# Editing a minibinder against a group-specific protein from Bacillales

The target is a group-specific protein from Bacillales.

Target sequence: MCHEKISELIKEVDAELVFWDKKELVRRTMMCWPTILNQFFYDPRFTKHKIGTKWYFPAKETRDFLIKWLSEQPKH

Starting binder: MSKKVKRLMQTPRVKMMASMLVNLSPGLSADETDRILEDFRKKAESKGSKELMAVAAAAREQWEIIKAKRAA

Folding the sequences together gives this model.
């Protein structure tokens, strides 16, 4: 009955994520975690927060960093 | 647009980079996404990078398809 309206509301809430976790970063970059570690995780410009045993990345700053990082590729 | 840029747009590397650029946009408005893609294109042009120009063009193509589907 209200399945379409509920789906639309869930979609809007998901679109407002403030922080990305590890799975979201993998999804956004289309890179596996070892590749992320090798390519940009230790870049001093990359903002990351560890809470307990898990990493969290502020969505806005991470997006801005990755766009800039892409514009610098290839570095090899 | 140059022939080299059009050829680069068909390569798996450029397609992957373009998809990443577009995939960073969920959570942004269409206007914000349009601005990000245009800013990337301008940066690619200023660097003189044919590969980055191809990424910008491929990302714009993917984004315009997504916008059209969301408007439907």
């Amino acid at each position: 009955m209200c399945h379409e309206k509920i789906s639309e509301l869930i979609k809007e809430v998901d679109a407002e994520l403030v922080f990305w976790d590890k799975k979201e970063l993998v999804r956004r970059t289309m890179m596996c975690w070892p590749t992320i570690l090798n390519q940009f995780f230790y870049d001093p410009r990359f903002t990351k927060h560890k809470i307990g045993t898990k990493w969290y990345f502020p969505a806005k700053e991470t997006r801005d960093f990755l766009i800039k990082w892409l514009s610098e590729q290839p570095k090899h | 647009m140059s022939k080299k840029v059009k050829r680069l747009m068909q390569t798996p590397r450029v397609k992957m980079m373009a998809s990443m650029l577009v995939n960073l946009s969920p959570g942004l408005s269409a206007d914000e996404t349009d601005r990000i893609l245009e800013d990337f294109r301008k940066k690619a042009e200023s660097k003189g990078s044919k590969e980055l120009m191809a990424v910008a063009a491929a990302a714009r193509e993917q984004w315009e398809i997504i916008k059209a589907k969301r408007a439907a």

All structures and binding effects described here are computer predictions, not laboratory measurements.

## M20->D + L24->Q

Both edits fall in binder helix 2. M20 rests against target T29 and L70, while L24 touches target W20 and L66 and hydrogen-bonds through its backbone to target R28 and R63. Following these edits, the binder is predicted to bind far less tightly. No reliable bound arrangement emerges. Burying a charge and an amide in place of two hydrophobic side chains is probably costly.

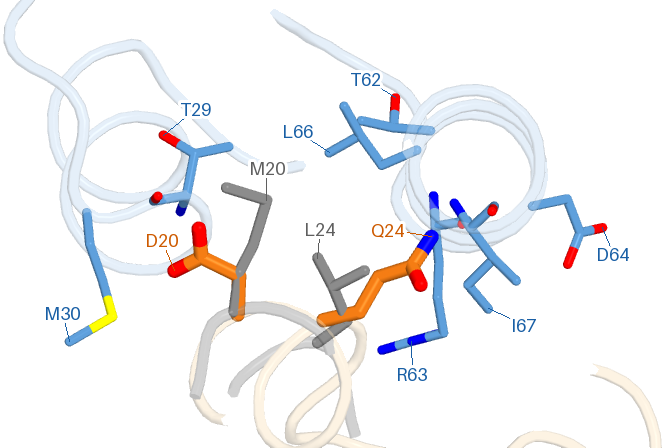
M20->D + L24->Q overlaid on the earlier pose near target T29, R63 and L66, with old side chains gray, new ones orange and target residues blue. Dashes in these pictures mark polar contacts in a single prediction; the text counts only contacts that most of the models share.

## L28->N + K43->Y

Binder loop residue L28 lies against target R63, and K43 in helix 3 meets target S71. This variant is expected to bind much less tightly than the best design so far, and cannot be placed with confidence. The bulky tyrosine or the altered loop could be responsible.

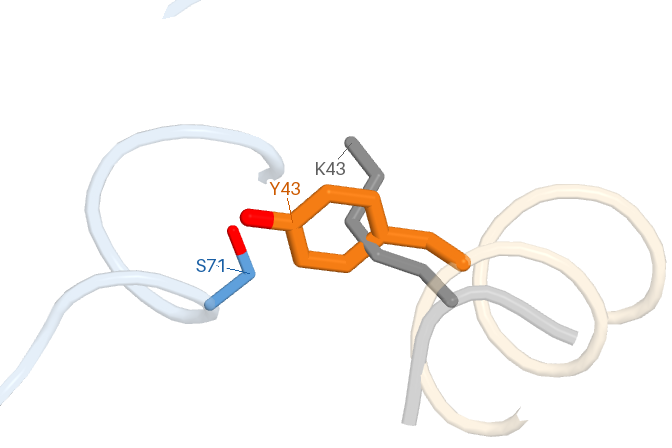
K43->Y beside target S71.

## K43->D + E51->M

Binder K43 contacts target S71, while E51 in helix 4 only grazes target Q73 and P74. For this binder, the pair helps predicted binding. D43 hardly reaches S71, but M51 settles against P74. Methionine suits proline's nonpolar ring, a plausible source of the gain, although neither edit is tested alone. Both carry forward.

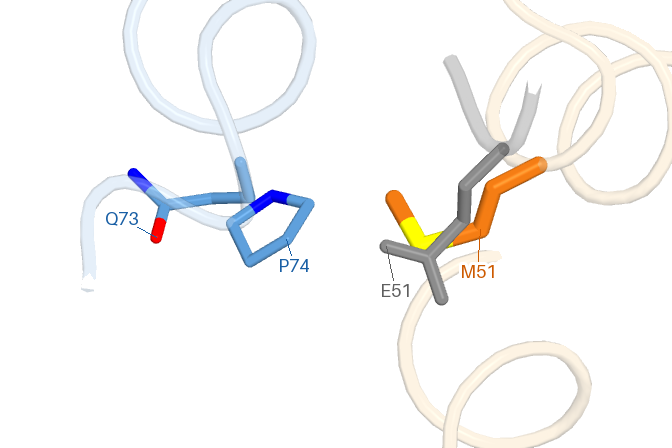
E51->M beside target Q73 and P74.

## L21->V

In binder helix 2, L21 sits against target I67 and L70. L21->V leaves a weaker predicted binder. Valine only brushes those residues, and binder M20 loses target L66, though binder L24 picks up I67. The shorter side chain probably cannot reach far enough into this hydrophobic patch.

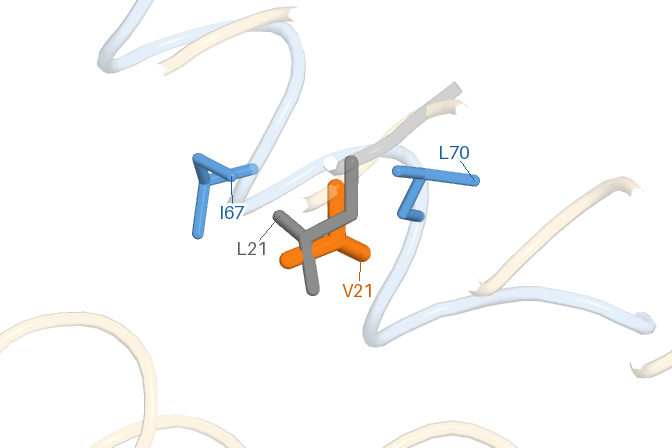
L21->V beside target I67 and L70.

## L24->D + L28->N

Binder L24 covers target W20 and L66, and binder L28 leans on target R63. This variant's predicted engagement with the target fades sharply, with no dependable pose. Aspartate is probably a poor partner for that nonpolar surface, though the loop edit may contribute.

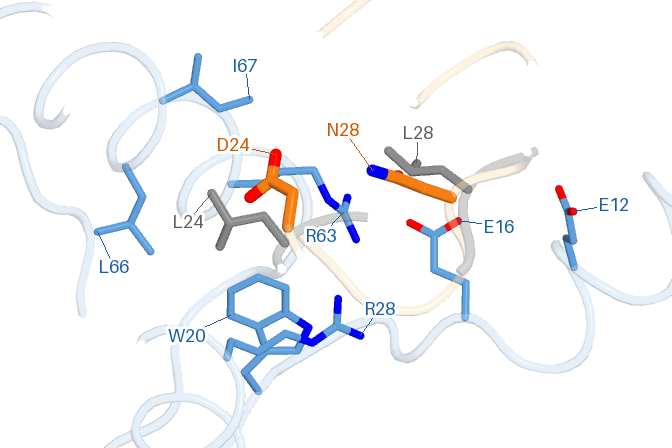
L24->D + L28->N overlaid on the earlier pose near target W20, R63 and L66.

## M17->E

M17, in binder helix 2, touches target L70. The computed verdict on M17->E is greatly reduced binding. Glutamate keeps the L70 contact and forms a salt bridge with target K75, but packing disappears between binder P26 and target R28, and between binder M51 and target P74. The salt bridge apparently cannot repay those losses and the cost of a charge beside leucine.

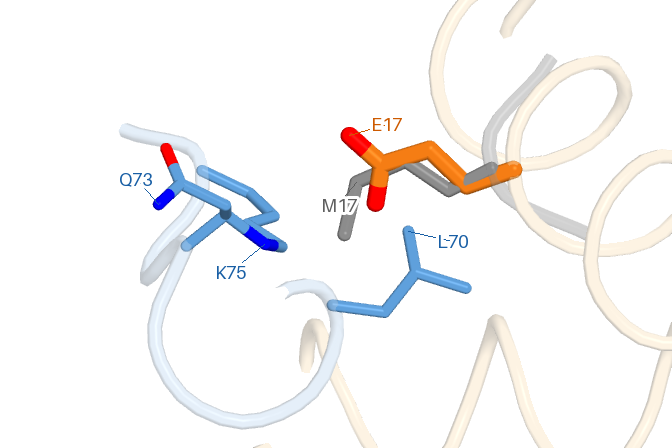
M17->E near target L70, Q73 and K75.

## R13->V + S29->R

Neither R13 in binder helix 2 nor S29 in the following loop touches the target consistently. After these edits, the binder is expected to bind about as tightly as the best design so far. The replacements make no lasting contact either, which probably explains the tie. They are not kept.

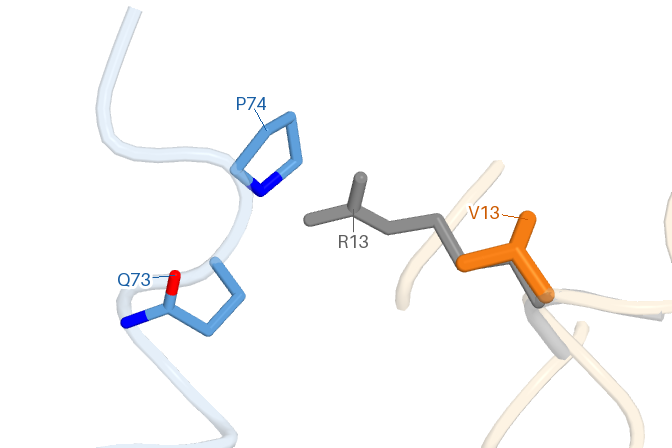
R13->V with target Q73 and P74.

## D31->E + L52->N

D31 in binder helix 3 has no regular partner, while L52 in helix 4 rests on target S71. Taken alone, this variant is predicted to bind less tightly than the best design so far. E31 stays uninvolved. N52 hydrogen-bonds to the S71 backbone, but binder K47 loses its own bond there, and binder M20 loses target L66 and W69. The variant seems to trade one hydrogen bond for another while giving up packing.

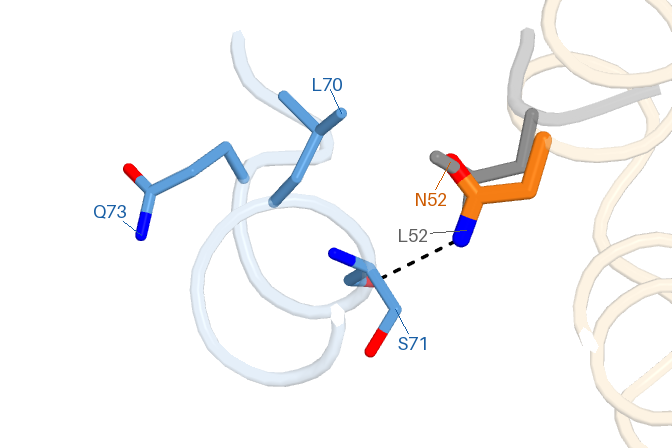
L52->N near target L70, S71 and Q73.

## S29->L + D43->N

Binder S29 has no stable contact, and D43 just brushes target S71. In the prediction, this pair is roughly binding-neutral and is not kept. Both replacements behave like their predecessors, suggesting that negative charge at 43 is dispensable. Elsewhere, changes may cancel: binder P26 trades target R28 for R63, binder L28 gains target E12 and V13, and binder M20 loses target L66.

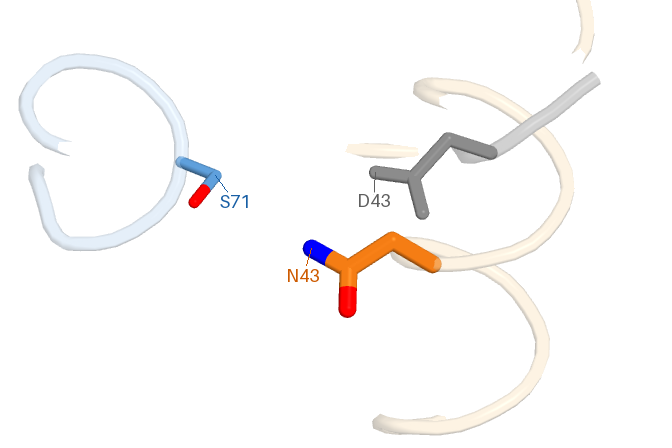
D43->N beside target S71.

## S19->T + M20->Q

In binder helix 2, S19 touches target M30, and M20 spans target T29, L66, W69 and L70. These edits leave a stronger predicted binder, and both carry forward. T19 stays on M30, while Q20 keeps L70 and hydrogen-bonds to the T29 backbone. Binder M17 loses target L70, and binder L24 trades target W20 for I67. Glutamine's long, neutral side chain may usefully combine packing with a hydrogen bond, but threonine could share the credit.

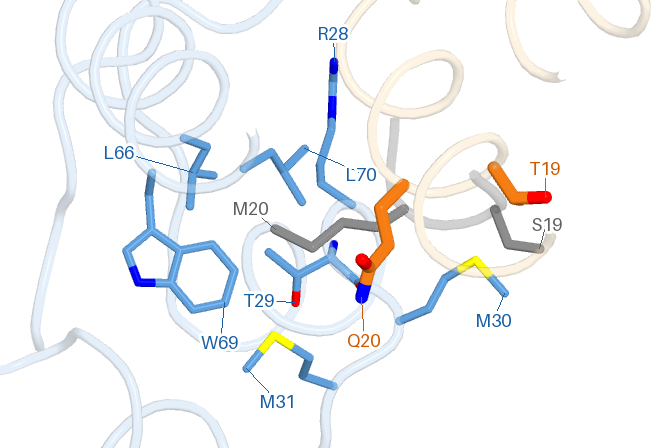
S19->T + M20->Q near target T29, M30 and L70.

## R13->A + L28->D

Binder R13 lacks a consistent partner, and L28 lies on target R63. This variant's predicted engagement remains about steady, and it is not kept. A13 makes no lasting contact, and D28 meets target E16. Nearby packing and backbone bonds are both gained and lost, so leucine at 28 appears replaceable.

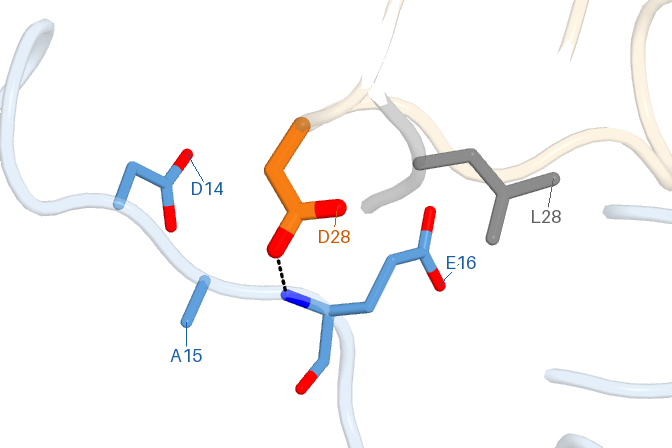
L28->D near target D14, A15 and E16, with the old binder overlaid on the new pose.

## N23->D + G27->S

N23 in binder helix 2 lies against target R28, and loop residue G27 grazes target E16. The modelled verdict is greatly reduced binding. No convincing complex forms, although aspartate might seem to suit arginine. The loop may need glycine's backbone freedom, but the edits are not separated.

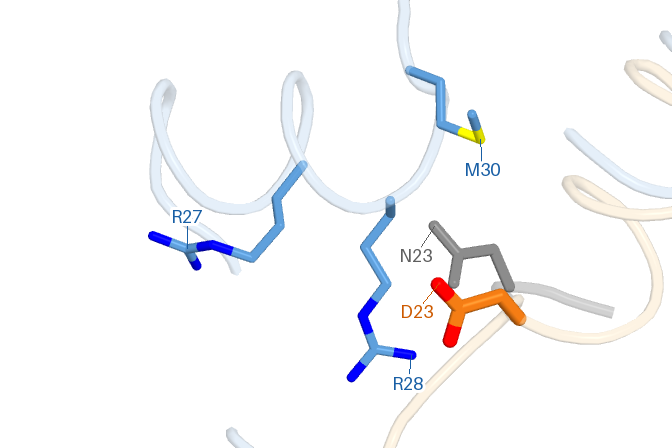
N23->D overlaid on the earlier pose near target R27, R28 and M30.

## P26->A + K47->L

Binder loop residue P26 holds target R28 through packing and a backbone hydrogen bond, while K47 in helix 3 bonds to the backbone of target S71. Following these edits, the binder is predicted to bind far less tightly, and its placement becomes uncertain. Leucine's side chain cannot replace lysine's hydrogen bond, a possible cause, though alanine may also matter.

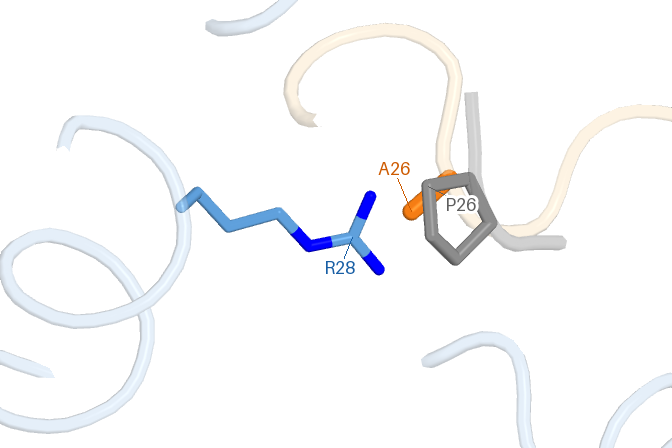
P26->A overlaid on the earlier pose beside target R28.

## L21->I + N23->A

Binder L21 now touches target L70, and binder N23 meets target R28. This variant is expected to bind much less tightly than the best design so far, with no trustworthy pose. Isoleucine branches closer to the backbone and alanine has little reach, so either could spoil the fit of helix 2.

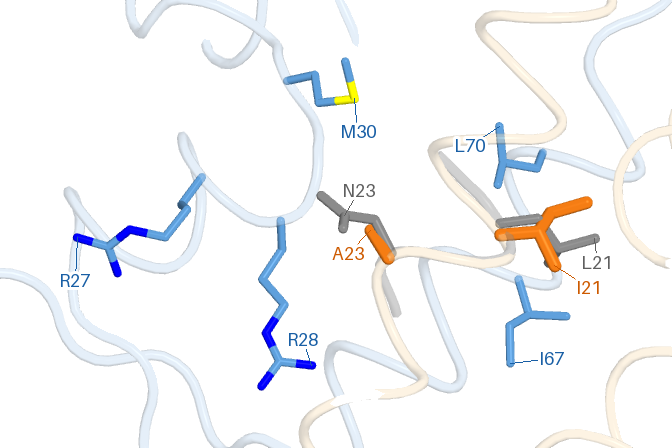
L21->I + N23->A overlaid on the earlier pose near target R28, I67 and L70.

## L24->E + L28->H

Binder L24 currently nestles against target L66 and I67, and binder L28 against target R63. This pair severely hinders predicted binding, leaving no well-defined complex. As with aspartate, a charge at 24 probably clashes with its hydrophobic surroundings, though histidine's share is unknown.

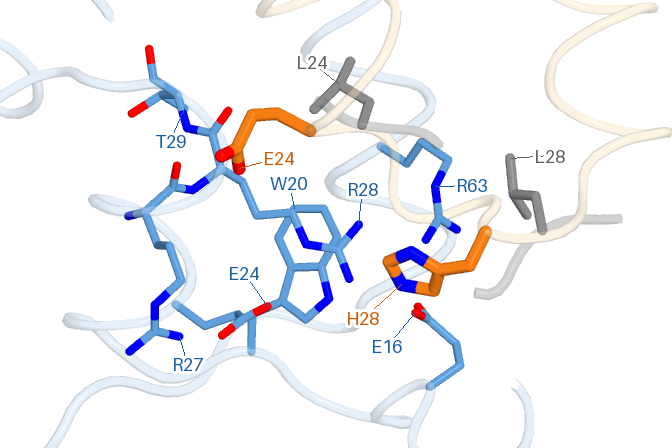
L24->E + L28->H overlaid on the earlier pose near target W20, R28 and R63.

## L52->A

L52 in binder helix 4 rests on target S71. L52->A leaves a far weaker predicted binder that cannot be positioned reliably. Together with the asparagine variant, this suggests that leucine's nonpolar bulk supports the contact or the binder's own fold.

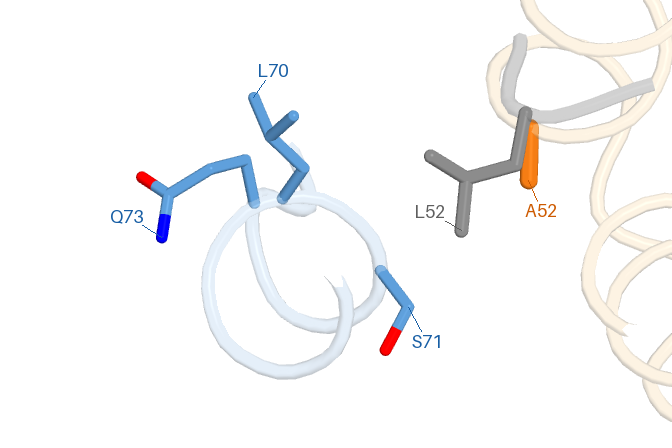
L52->A overlaid on the earlier pose near target L70, S71 and Q73.

## R13->Y

Binder R13 still has no persistent target contact. The R13->Y variant's computed engagement fades sharply, and no clear pose remains. The contacts do not explain this, especially as variants with valine or alanine here hold steady.

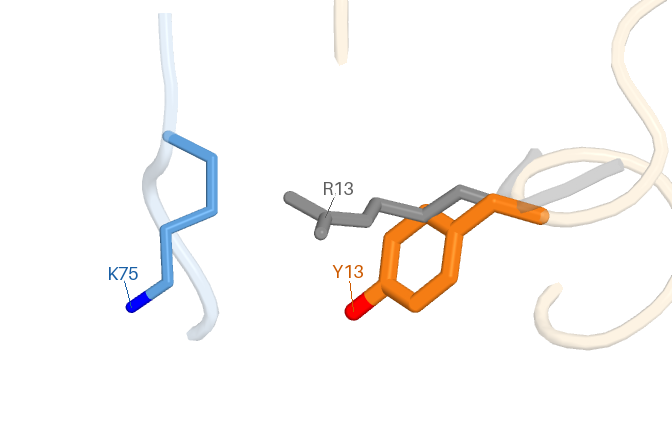
R13->Y overlaid on the earlier pose with target K75.

## P26->E

Binder P26 lies against target R28 and bonds to it through the backbone. The predicted verdict on P26->E is improved binding, and the edit carries forward. E26 keeps that bond and adds a salt bridge to target R27, which probably outweighs repulsion from nearby target E24. Binder L21 regains target I67, binder N23 gains a backbone bond to R28, and binder L24 trades I67 for target W20.

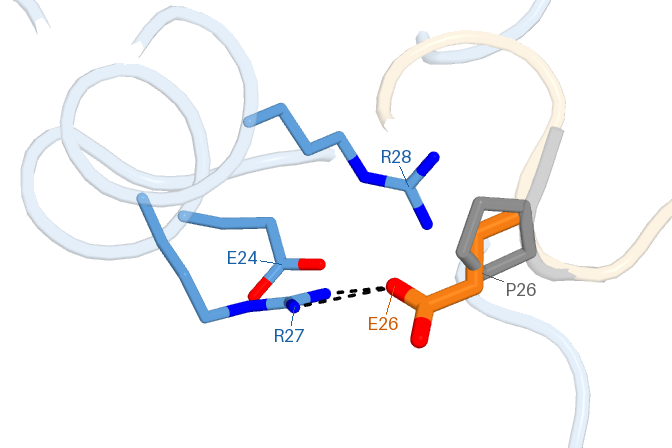
P26->E near target E24, R27 and R28.

## L24->W + E26->Q

Binder L24 touches target W20 and L66, while binder E26 pairs with target R27. Following these edits, the binder is expected to bind far less tightly. W24 contacts target R28, L66, I67 and L70, and Q26 replaces the salt bridge with a hydrogen bond. The pose shifts, taking binder Q20 and L21 off target L70 and binder I36 off target I67. Tryptophan may act as a wedge, compounded by the lost charge pair.

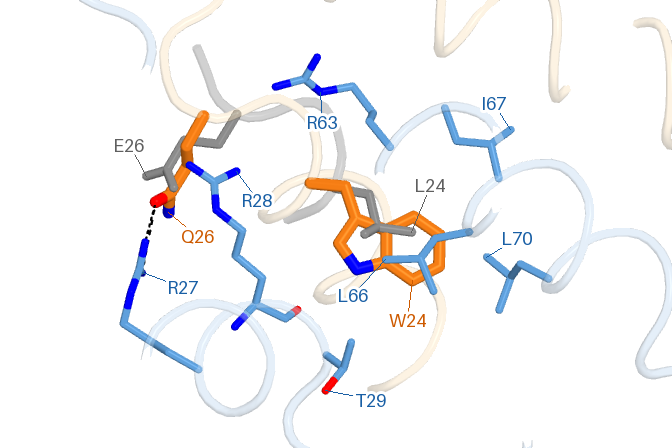
L24->W + E26->Q near target R27, R28, L66, I67 and L70.

## S19->T + M20->Q + P26->E + K43->D + E51->M

These edits make up the best design overall, which has a confidently modelled interface and is predicted to bind far better than the start.

Final binder: MSKKVKRLMQTPRVKMMATQLVNLSEGLSADETDRILEDFRKDAESKGSKMLMAVAAAAREQWEIIKAKRAA

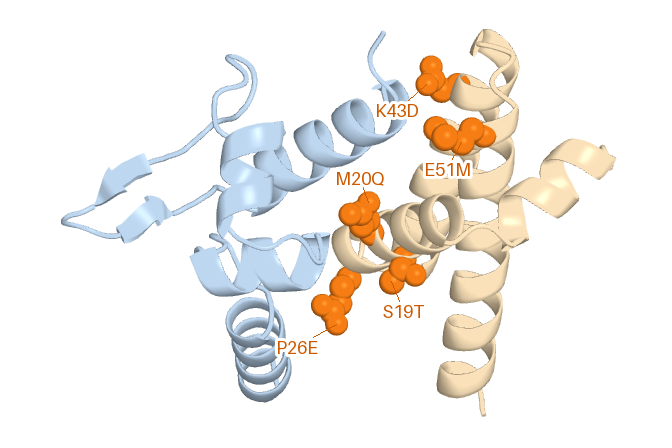
The final complex, with the target pale blue, the binder pale orange and side chains that differ from the start as orange spheres.

The predictions favor a hydrophobic center, with binder M17, L21, L24, I36 and F40 covering target W20, L66, I67 and L70. Leucine looks best among the residues tried at 21 and 24, although 24 is only ever edited alongside another position. At one edge, they favor binder K47 hydrogen-bonding to target S71, with L52 packed beside it and M51 against target P74.

Along target R27 to M30, the favored binder residues are polar: T19, Q20 bonding to the T29 backbone, N23 against R28, and an acidic E26 facing R27. Binder positions 28, 29 and 43 accept some replacements.

The predictions argue against acidic residues at binder positions 17, 20 and 24, polar or oversized ones at 24, shorter ones at 21 and 52, and tyrosine at 13. A new salt bridge or hydrogen bond appears to help only when the surrounding interface largely survives.